Side-chain swaps in a minibinder against a VRR-NUC domain

A phenylalanine in a loop is the only aromatic residue at this binding site on an archaeal VRR-NUC domain-containing protein. Near it lie a helix and strands that offer aliphatic side chains, mixed with polar and charged ones.

The target sequence: MIRIGTCPKKLNEGGYKKYMENKGYKCIKLSRANRESIIHSFKYLRDYYNHWAEINDFLDFKLEKCFKVGSPDFLIIDRIGNYWLCEFKSKNDFLSVNQLSWLKRNEELPIEITIAVD

The starting design, a helical minibinder of 74 residues: MKKKDKKELKEALEIMAELLLLARESGNPNAKKILKQAFKRAAKFIKNKEYKKFVKALENLDDDKIDRLLKKLE

Computed backbone of the complex, before any changes:
């Protein structure tokens, strides 16, 4: 399910990552170029969470969606293994057709469009 | 326009309308304004006549025109 969220307007993408990490979230930058490195890092993440944590289903069956054109910027995981995907937008950003199309194809996933306006 | 590009455009237009409805329901006028600006800025790069018509309909909150434009892409 897609939702709209906000964050402080002074933040850029890297600032948002740090902002979320300071709140106790794991905030992982997704990149097609770093797919293997990202997958390797998730190996250790599974050891933190019980078998039924939502993040484990995502890692097993849905992670490859995040390496397609237009995928969101971040995977965000809370302390108990709930997750969402985050597309960060500052004031001067735009949404491409590829980003919008990806959202439509994957709208069943927990997605937040986070707008830096506060 | 290739069939794949037309499908991607249709998907993009559908989700644009959905996102603006979600932003309107949230009650945050800054979020809605920023999304509208993001869509309008993308129109400068996409250079597609149907996309531009859709963005203009969204700016005017013309739900009937939005629905008609979406049906033309079916």
């Amino acid at each position: 399910m897609i939702r709209i969220g906000t964050c402080p307007k002074k933040l850029n993408e890297g600032g948002y990552k740090k902002y979320m990490e300071n709140k106790g979230y794991k905030c992982i930058k997704l990149s097609r170029a770093n797919r293997e490195s990202i997958i390797h890092s998730f190996k250790y993440l599974r050891d933190y969470y019980n078998h039924w944590a939502e993040i484990n289903d995502f890692l097993d069956f849905k992670l490859e969606k995040c390496f397609k054109v237009g995928s969101p910027d971040f995977l965000i995981i809370d302390r108990i293994g709930n997750y969402w995907l985050c597309e960060f937008k500052s004031k001067n950003d735009f949404l491409s057709v590829n980003q919008l199309s990806w959202l439509k194809r994957n709208e069943e996933l927990p997605i937040e469009i986070t707008i830096a306006v506060d | 326009m290739k069939k794949k590009d037309k499908k991607e455009l249709k998907e993009a237009l559908e989700i644009m309308a959905e996102l603006l409805l979600l932003a309107r329901e949230s009650g945050n006028p800054n979020a809605k304004k920023i999304l509208k600006q993001a869509f309008k800025r993308a129109a400068k790069f996409i250079k597609n006549k149907e996309y531009k018509k859709f963005v203009k309909a969204l700016e005017n909150l013309d739900d009937d025109k939005i629905d008609r434009l979406l049906k033309k892409l079916e």

All structures and outcomes here were computed, and none was measured by experiment. In the starting model, binder helix 1 lay mainly against the target helix carrying V97, L100 and K104, while binder helix 2 ran past the target's F94 loop and its I115 and V117. Each trial made one swap in the working design, meaning the best design up to that point, and was compared with it.

Trial 1 made A31V in binder helix 2, where the alanine only grazed target I4 and I115. The modelled interface improved, and V31 entered the working design. The valine settled against I4, suggesting that its extra methyl groups bridged a small gap to this nonpolar strand residue.

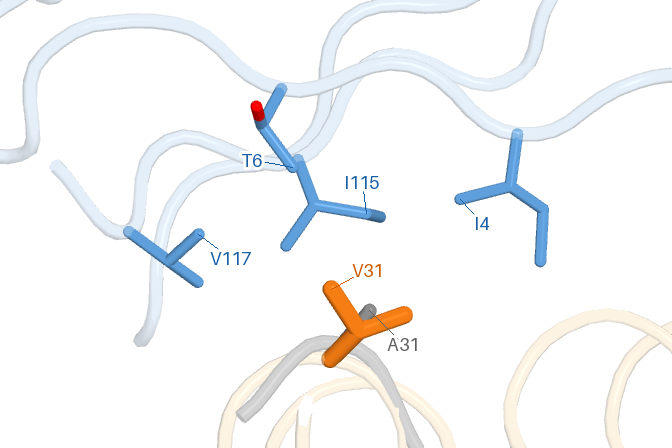
A31V near target I4, T6, I115 and V117, with the old side chain in gray, the new one in orange and target residues in blue. In every panel, a dashed line is a polar contact in that particular model; only those that persist from model to model count as bonds in the text.

Trial 2 applied the same chemistry to helix 1 with A23V, at an alanine that lightly brushed target I4. This variant was expected to be a much weaker binder and was dropped. The valine still hardly reached I4. Binder L19 gained contact with target I113, but binder A12 lost target V97, and binder F39 lost target L95 and L100. The branched side chain may have shifted the helices without filling any useful space.

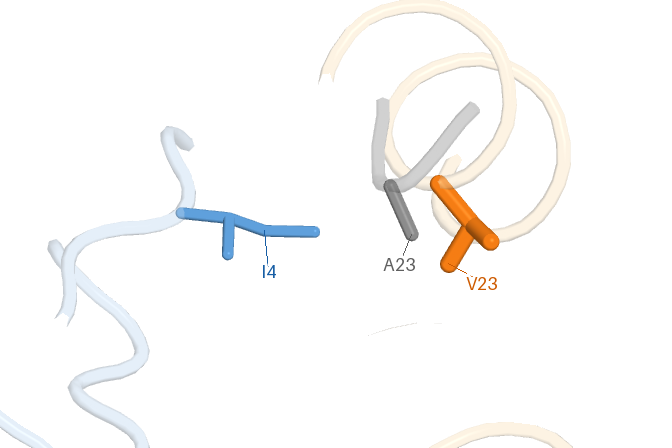
A23V beside target I4.

In trial 3, A12E put a charge on helix 1 where alanine had rested against target V97 and L100. The swap was predicted to destabilize the complex greatly, so A12 stayed. Glutamate kept both contacts and formed a hydrogen bond to target S101, but its binder neighbour E11 lost its own bond to S101 and its packing with S101 and R105. The longer side chain seemed to compete with E11 while bringing a charge to a nonpolar patch.

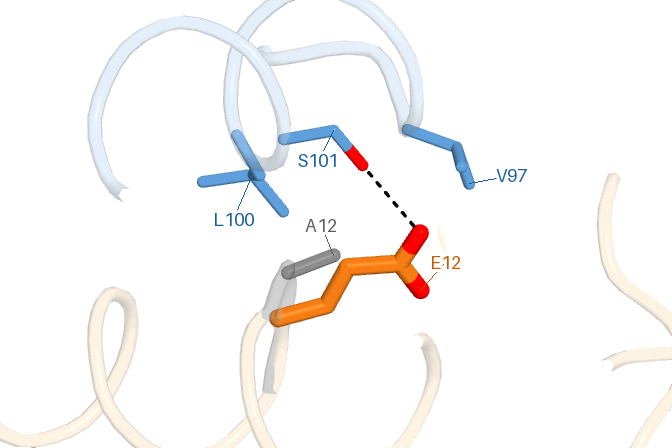
A12E with target V97, L100 and S101.

Trial 4 tested A38K in helix 2, where the alanine lay against target F94. The modelled interface deteriorated, and the lysine was not kept. It touched target K89 and F94 and donated hydrogen bonds to the backbone of S90, K91 and D93, while binder R41 gained one to the backbone of target N92. However, binder N30, I34 and Y51 lost their respective contacts with target V117, K91 and V97. Those losses, or a positive charge placed near target lysines, may have outweighed the new bonds.

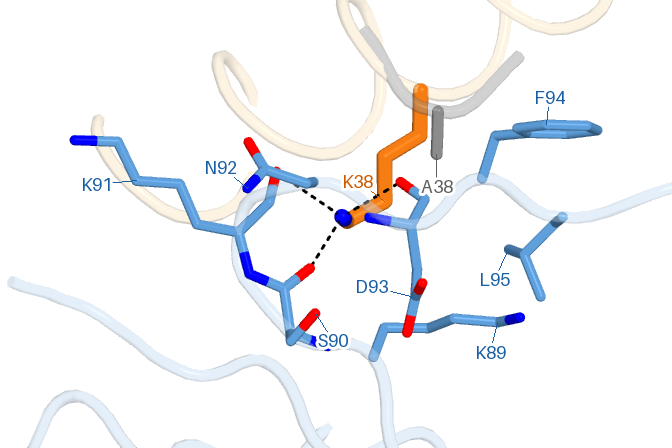
A38K along the target segment from K89 to L95.

Trial 5 returned with A12F to the binder alanine facing target V97 and L100. A much weaker binder was expected from this swap, which was discarded. The ring touched the same residues as alanine had, and binder E11 again lost its hold on target S101 and R105. Since an acidic and an aromatic side chain caused the same losses, size was a likelier cause than charge.

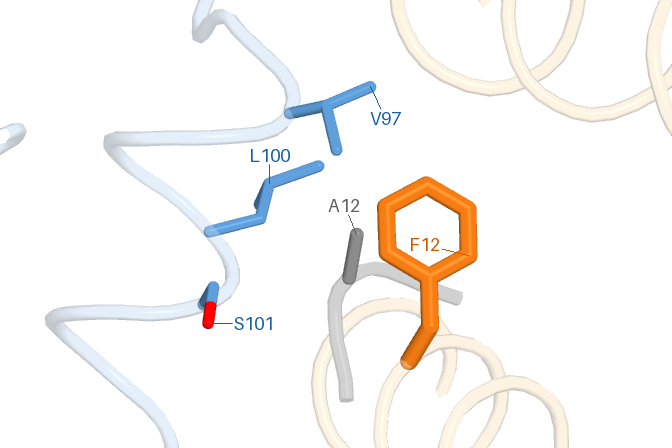
A12F with target V97, L100 and S101.

Trial 6, F39V, shortened a helix 2 side chain that had contacted target L95 and L100. It was predicted to destabilize the complex, and the working design kept F39. Valine made no lasting contact with the target, and binder I46 and Y51 both came away from target V97. Removing the ring probably left a gap that loosened the surrounding packing.

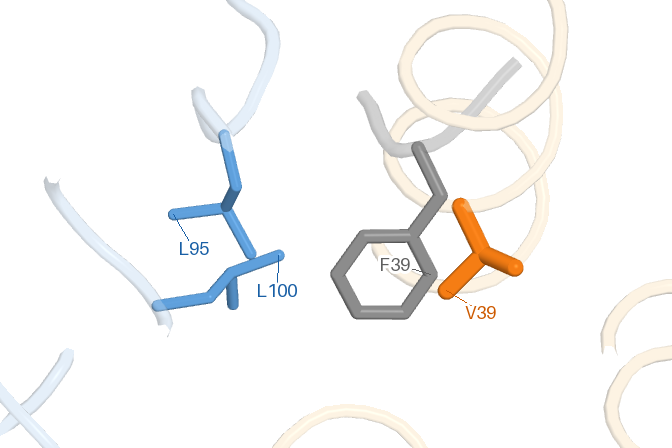
F39V near target L95 and L100.

In trial 7, L35R replaced the helix 2 leucine that leaned on target I115. The modelled interface deteriorated sharply, and the swap was set aside. The variant could not be placed reliably on the target, so its contacts were unknown. A long, charged side chain would plausibly be hard to accommodate against a nonpolar strand surface.

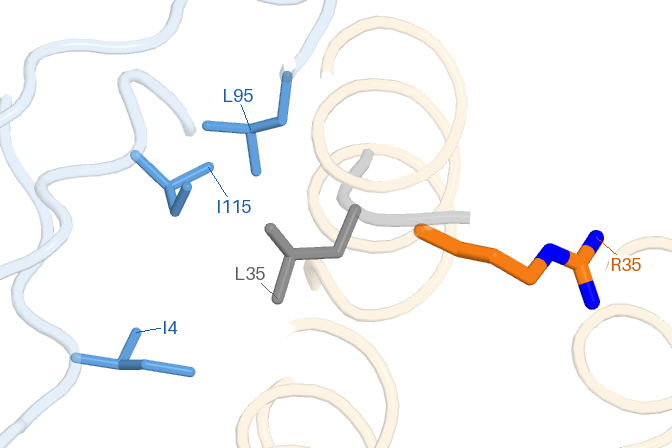
L35R, with the variant laid onto the earlier design's pose, near target I4, L95 and I115.

Trial 8 introduced I15F in helix 1, where isoleucine nestled among target L100, L103 and K104. The result was expected to be a far weaker binder, leaving I15 in place. No dependable binding arrangement emerged. Both side chains are hydrophobic, so the likely difficulty was shape, with a broad, rigid ring unable to fit where isoleucine had.

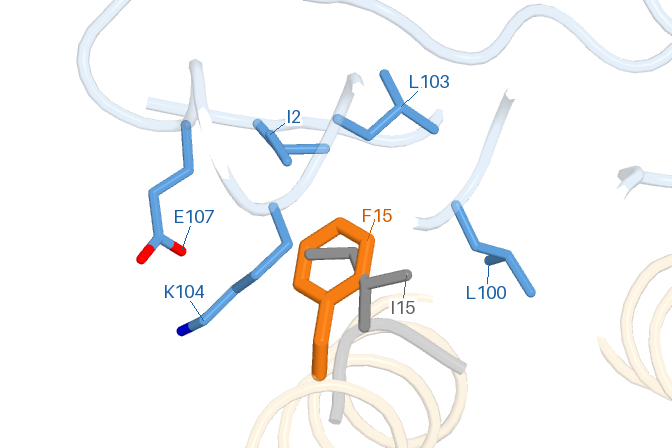
I15F among target I2, L100, L103, K104 and E107.

Trial 9 revisited the binder alanine next to target F94 with A38Q. This swap was predicted to stabilize the complex, and Q38 joined V31 in the working design. Glutamine lay against target D93 and F94 and formed hydrogen bonds to the backbone of S90, K91 and D93. The gain came even though binder N30, V31 and I34 lost their respective packing with target V117, I4 and I115. Lysine had reached the backbone of the same residues, so the difference may have lain in glutamine's neutral amide, which can both donate and accept hydrogen bonds without burying a charge.

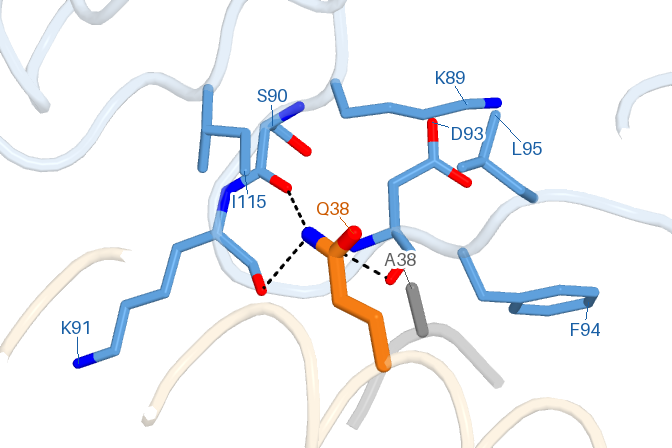
A38Q with target K89, S90, K91, D93, F94, L95 and I115.

Trial 10 moved one turn along helix 2 to make A42M, at another alanine touching target F94. The modelled interface deteriorated, and A42 was retained. Methionine reached target V97 and L100 instead of F94, while binder L35 regained contact with target I115. The longer side chain apparently traded a close fit against the ring for less useful contacts.

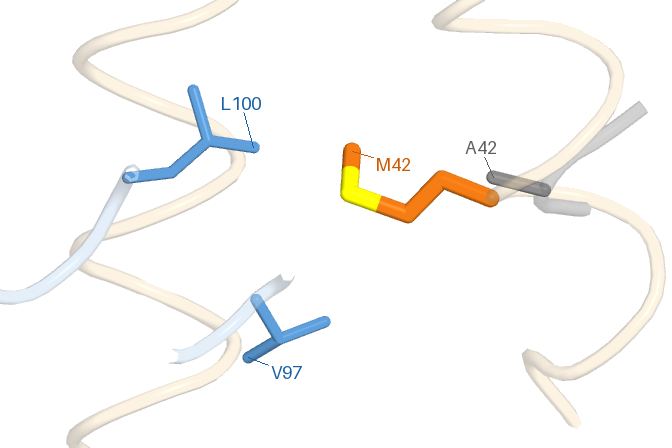
A42M, with the old binder laid onto the new pose, near target V97 and L100.

Trial 11 made L35E, at a binder leucine that by then only skimmed target I4 and I115. The swap was predicted to destabilize the complex severely and was not adopted. Glutamate touched I4, and the contacts lost in trial 9 returned. Binder Q38, though, lost its bond to target S90 and its packing with D93, and binder R41 lost its packing with target N92. With both charges faring badly, position 35 appeared to need a nonpolar side chain even when its direct contact was light.

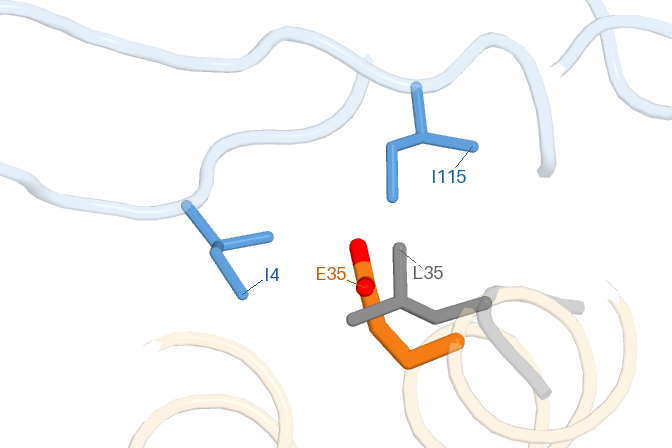
L35E beside target I4 and I115.

In trial 12, F39Y added a hydroxyl to a binder ring that now made only glancing contact with target L100. The variant was expected to be a stronger binder, and Y39 was carried forward with V31 and Q38. Tyrosine had no persistent target contact, so the contacts did not explain the gain. Taken with F39V, the result suggested that a large ring here might support the binder's own packing.

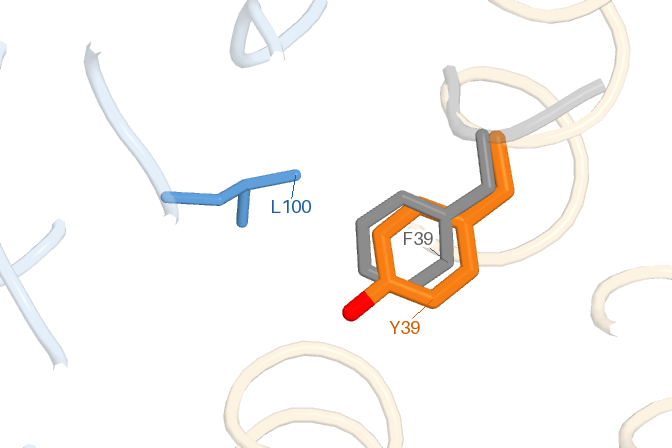
F39Y near target L100.

Trial 13 tried A12T, a modest enlargement of the binder alanine set against target V97 and L100. The modelled interface deteriorated greatly, and alanine remained. The variant had no trustworthy placement from which to read contacts. Threonine is branched close to the backbone and suits helices less well than alanine, but added bulk was the simplest inference covering glutamate, phenylalanine and threonine alike.

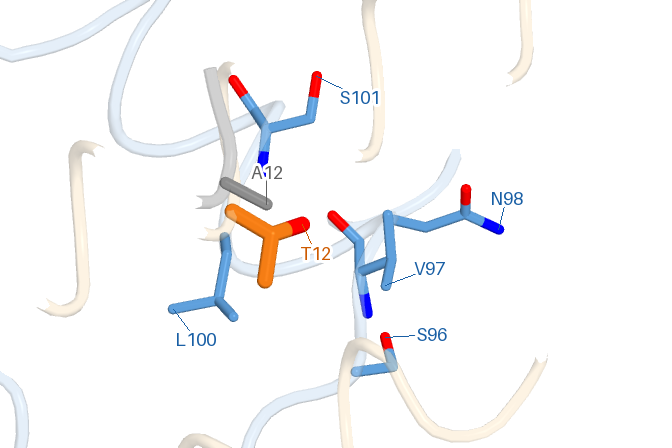
A12T, with the variant laid onto the earlier design's pose, near target S96, V97, N98, L100 and S101.

Trial 14 made L73Y in binder helix 4, at a leucine with no regular contact with the target. A far weaker binder was predicted, and the swap was dropped. Tyrosine also stayed clear of the target, although binder V31 and L35 gained packing with target I4 and I115, respectively. These contacts did not account for the decline, which might have come from disturbing the binder's fold.

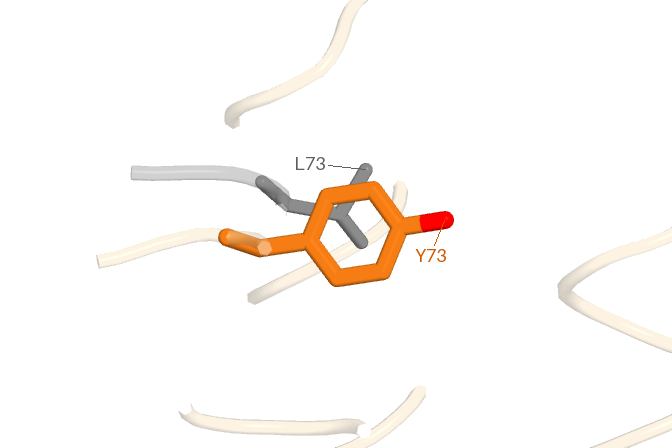
L73Y, with no target residue close enough to be drawn.

Trial 15 repeated A42M, now alongside Y39, with the binder alanine still resting on target F94. It was predicted to destabilize the complex markedly, and the working design was unchanged. Methionine again left F94, this time for target L100. The contacts lost in trial 9 reappeared, but binder Q38 lost its bonds to the backbone of target S90 and K91, as did binder R41 with target N92. As in trial 11, recovered packing around the strands seemed a poor exchange for a looser grip on the loop.

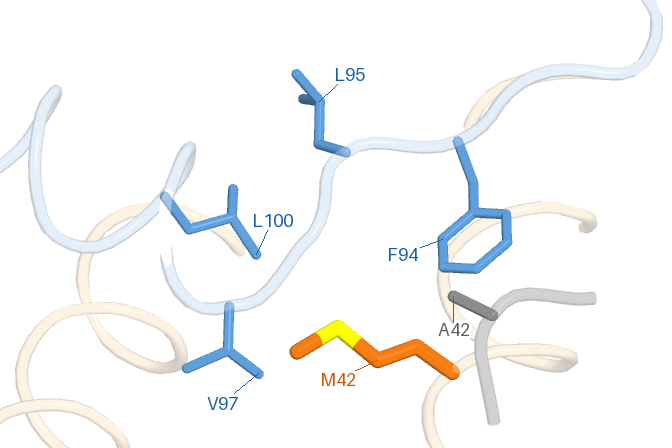
A42M with target F94, L95, V97 and L100.

In trial 16, N28Q lengthened a binder loop residue that just reached target D118. The variant was expected to be a weaker binder and was not kept. Glutamine brushed target T6 instead. Exchanging one faint contact for another explained little, though asparagine can adopt backbone angles in turns that glutamine takes less readily.

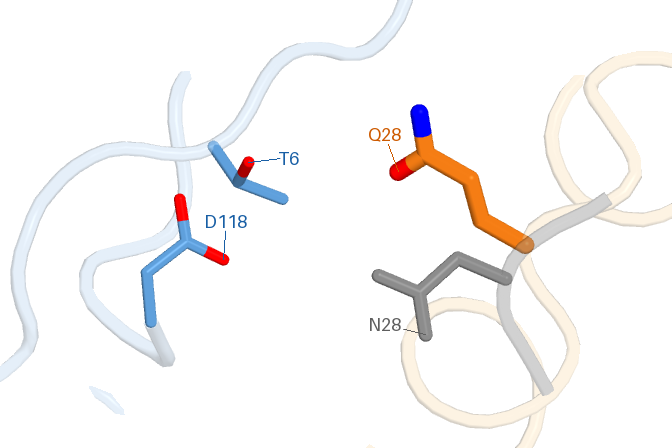
N28Q near target T6 and D118.

Trial 17, E50N, removed a charge from binder helix 3, where glutamate had no consistent target partner. The modelled interface deteriorated substantially, so E50 stayed. Asparagine found no partner either, and renewed packing between binder V31 and target I4 offered no explanation. Its lower tendency to form helices was one possible cause.

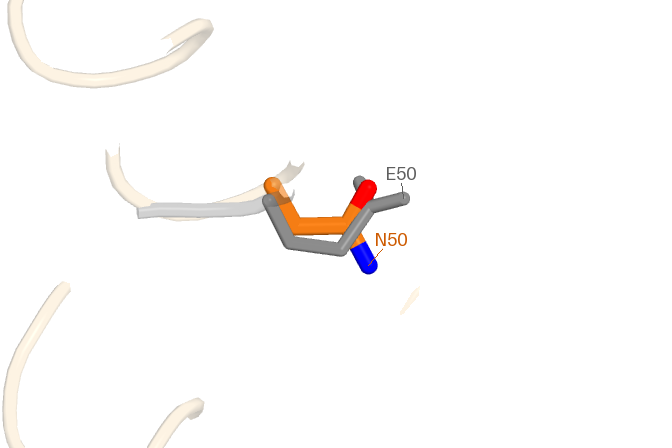
E50N, with no target residue near enough to be shown.

Trial 18 made I34L in helix 2, where isoleucine lay against target K91 and V117. This swap was predicted to destabilize the complex greatly and was rejected. Leucine kept both contacts and added target I115, but binder Q38 lost its hydrogen bond to the backbone of target K91. Merely moving a branch along the side chain may have been enough to disturb the fit to the loop.

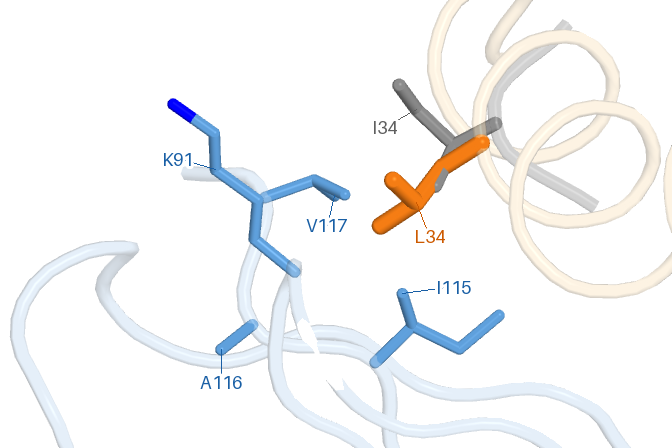
I34L with target K91, I115, A116 and V117.

The best design overall was the one from trial 12, carrying A31V, A38Q and F39Y. It was expected to be a much stronger binder than the starting design, and its interface was modelled with confidence.

Its sequence: MKKKDKKELKEALEIMAELLLLARESGNPNVKKILKQQYKRAAKFIKNKEYKKFVKALENLDDDKIDRLLKKLE

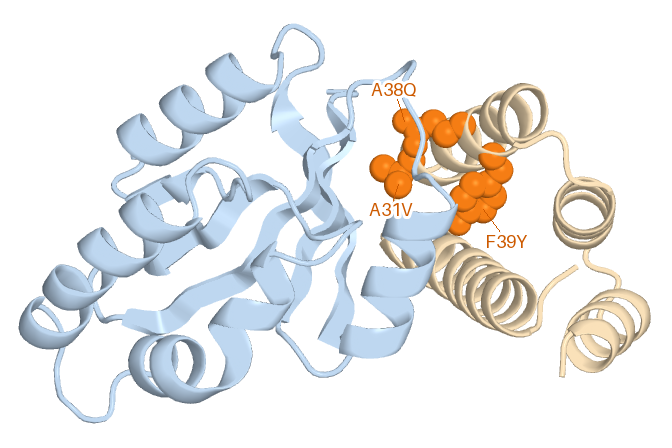
The whole final complex, with the target in pale blue, the binder in pale orange and the side chains that differ from the start as orange spheres.

Against this target, the predictions favored compact nonpolar side chains where binder helix 1 met the target helix: alanine at 12 against V97 and L100, and isoleucine at 15 against L100, K104 and nearby I2. Binder M16, L19 and L22 extended that surface over target L100, I4 and I2. At its edge, binder E11 formed a salt bridge with target R105, as did binder E14 and E18 with target K104, although none of these supporting positions was swapped.

On helix 2, the predictions favored a neutral amide at 38 to bond with the backbone of target S90, K91 and D93, and a small residue at 42 against target F94, which binder R41 and F45 also touched. They preferred isoleucine at 34, nonpolar leucine at 35, valine at 31 and an aromatic ring, best tyrosine, at 39, though the last three made no firm target contact in the final model. They argued against extra bulk at 12, 15, 23 and 42, either charge at 35, lysine at 38, and added packing bought at the cost of the loop's hydrogen bonds. Even positions away from the target, such as 50 and 73, could not be assumed free to change.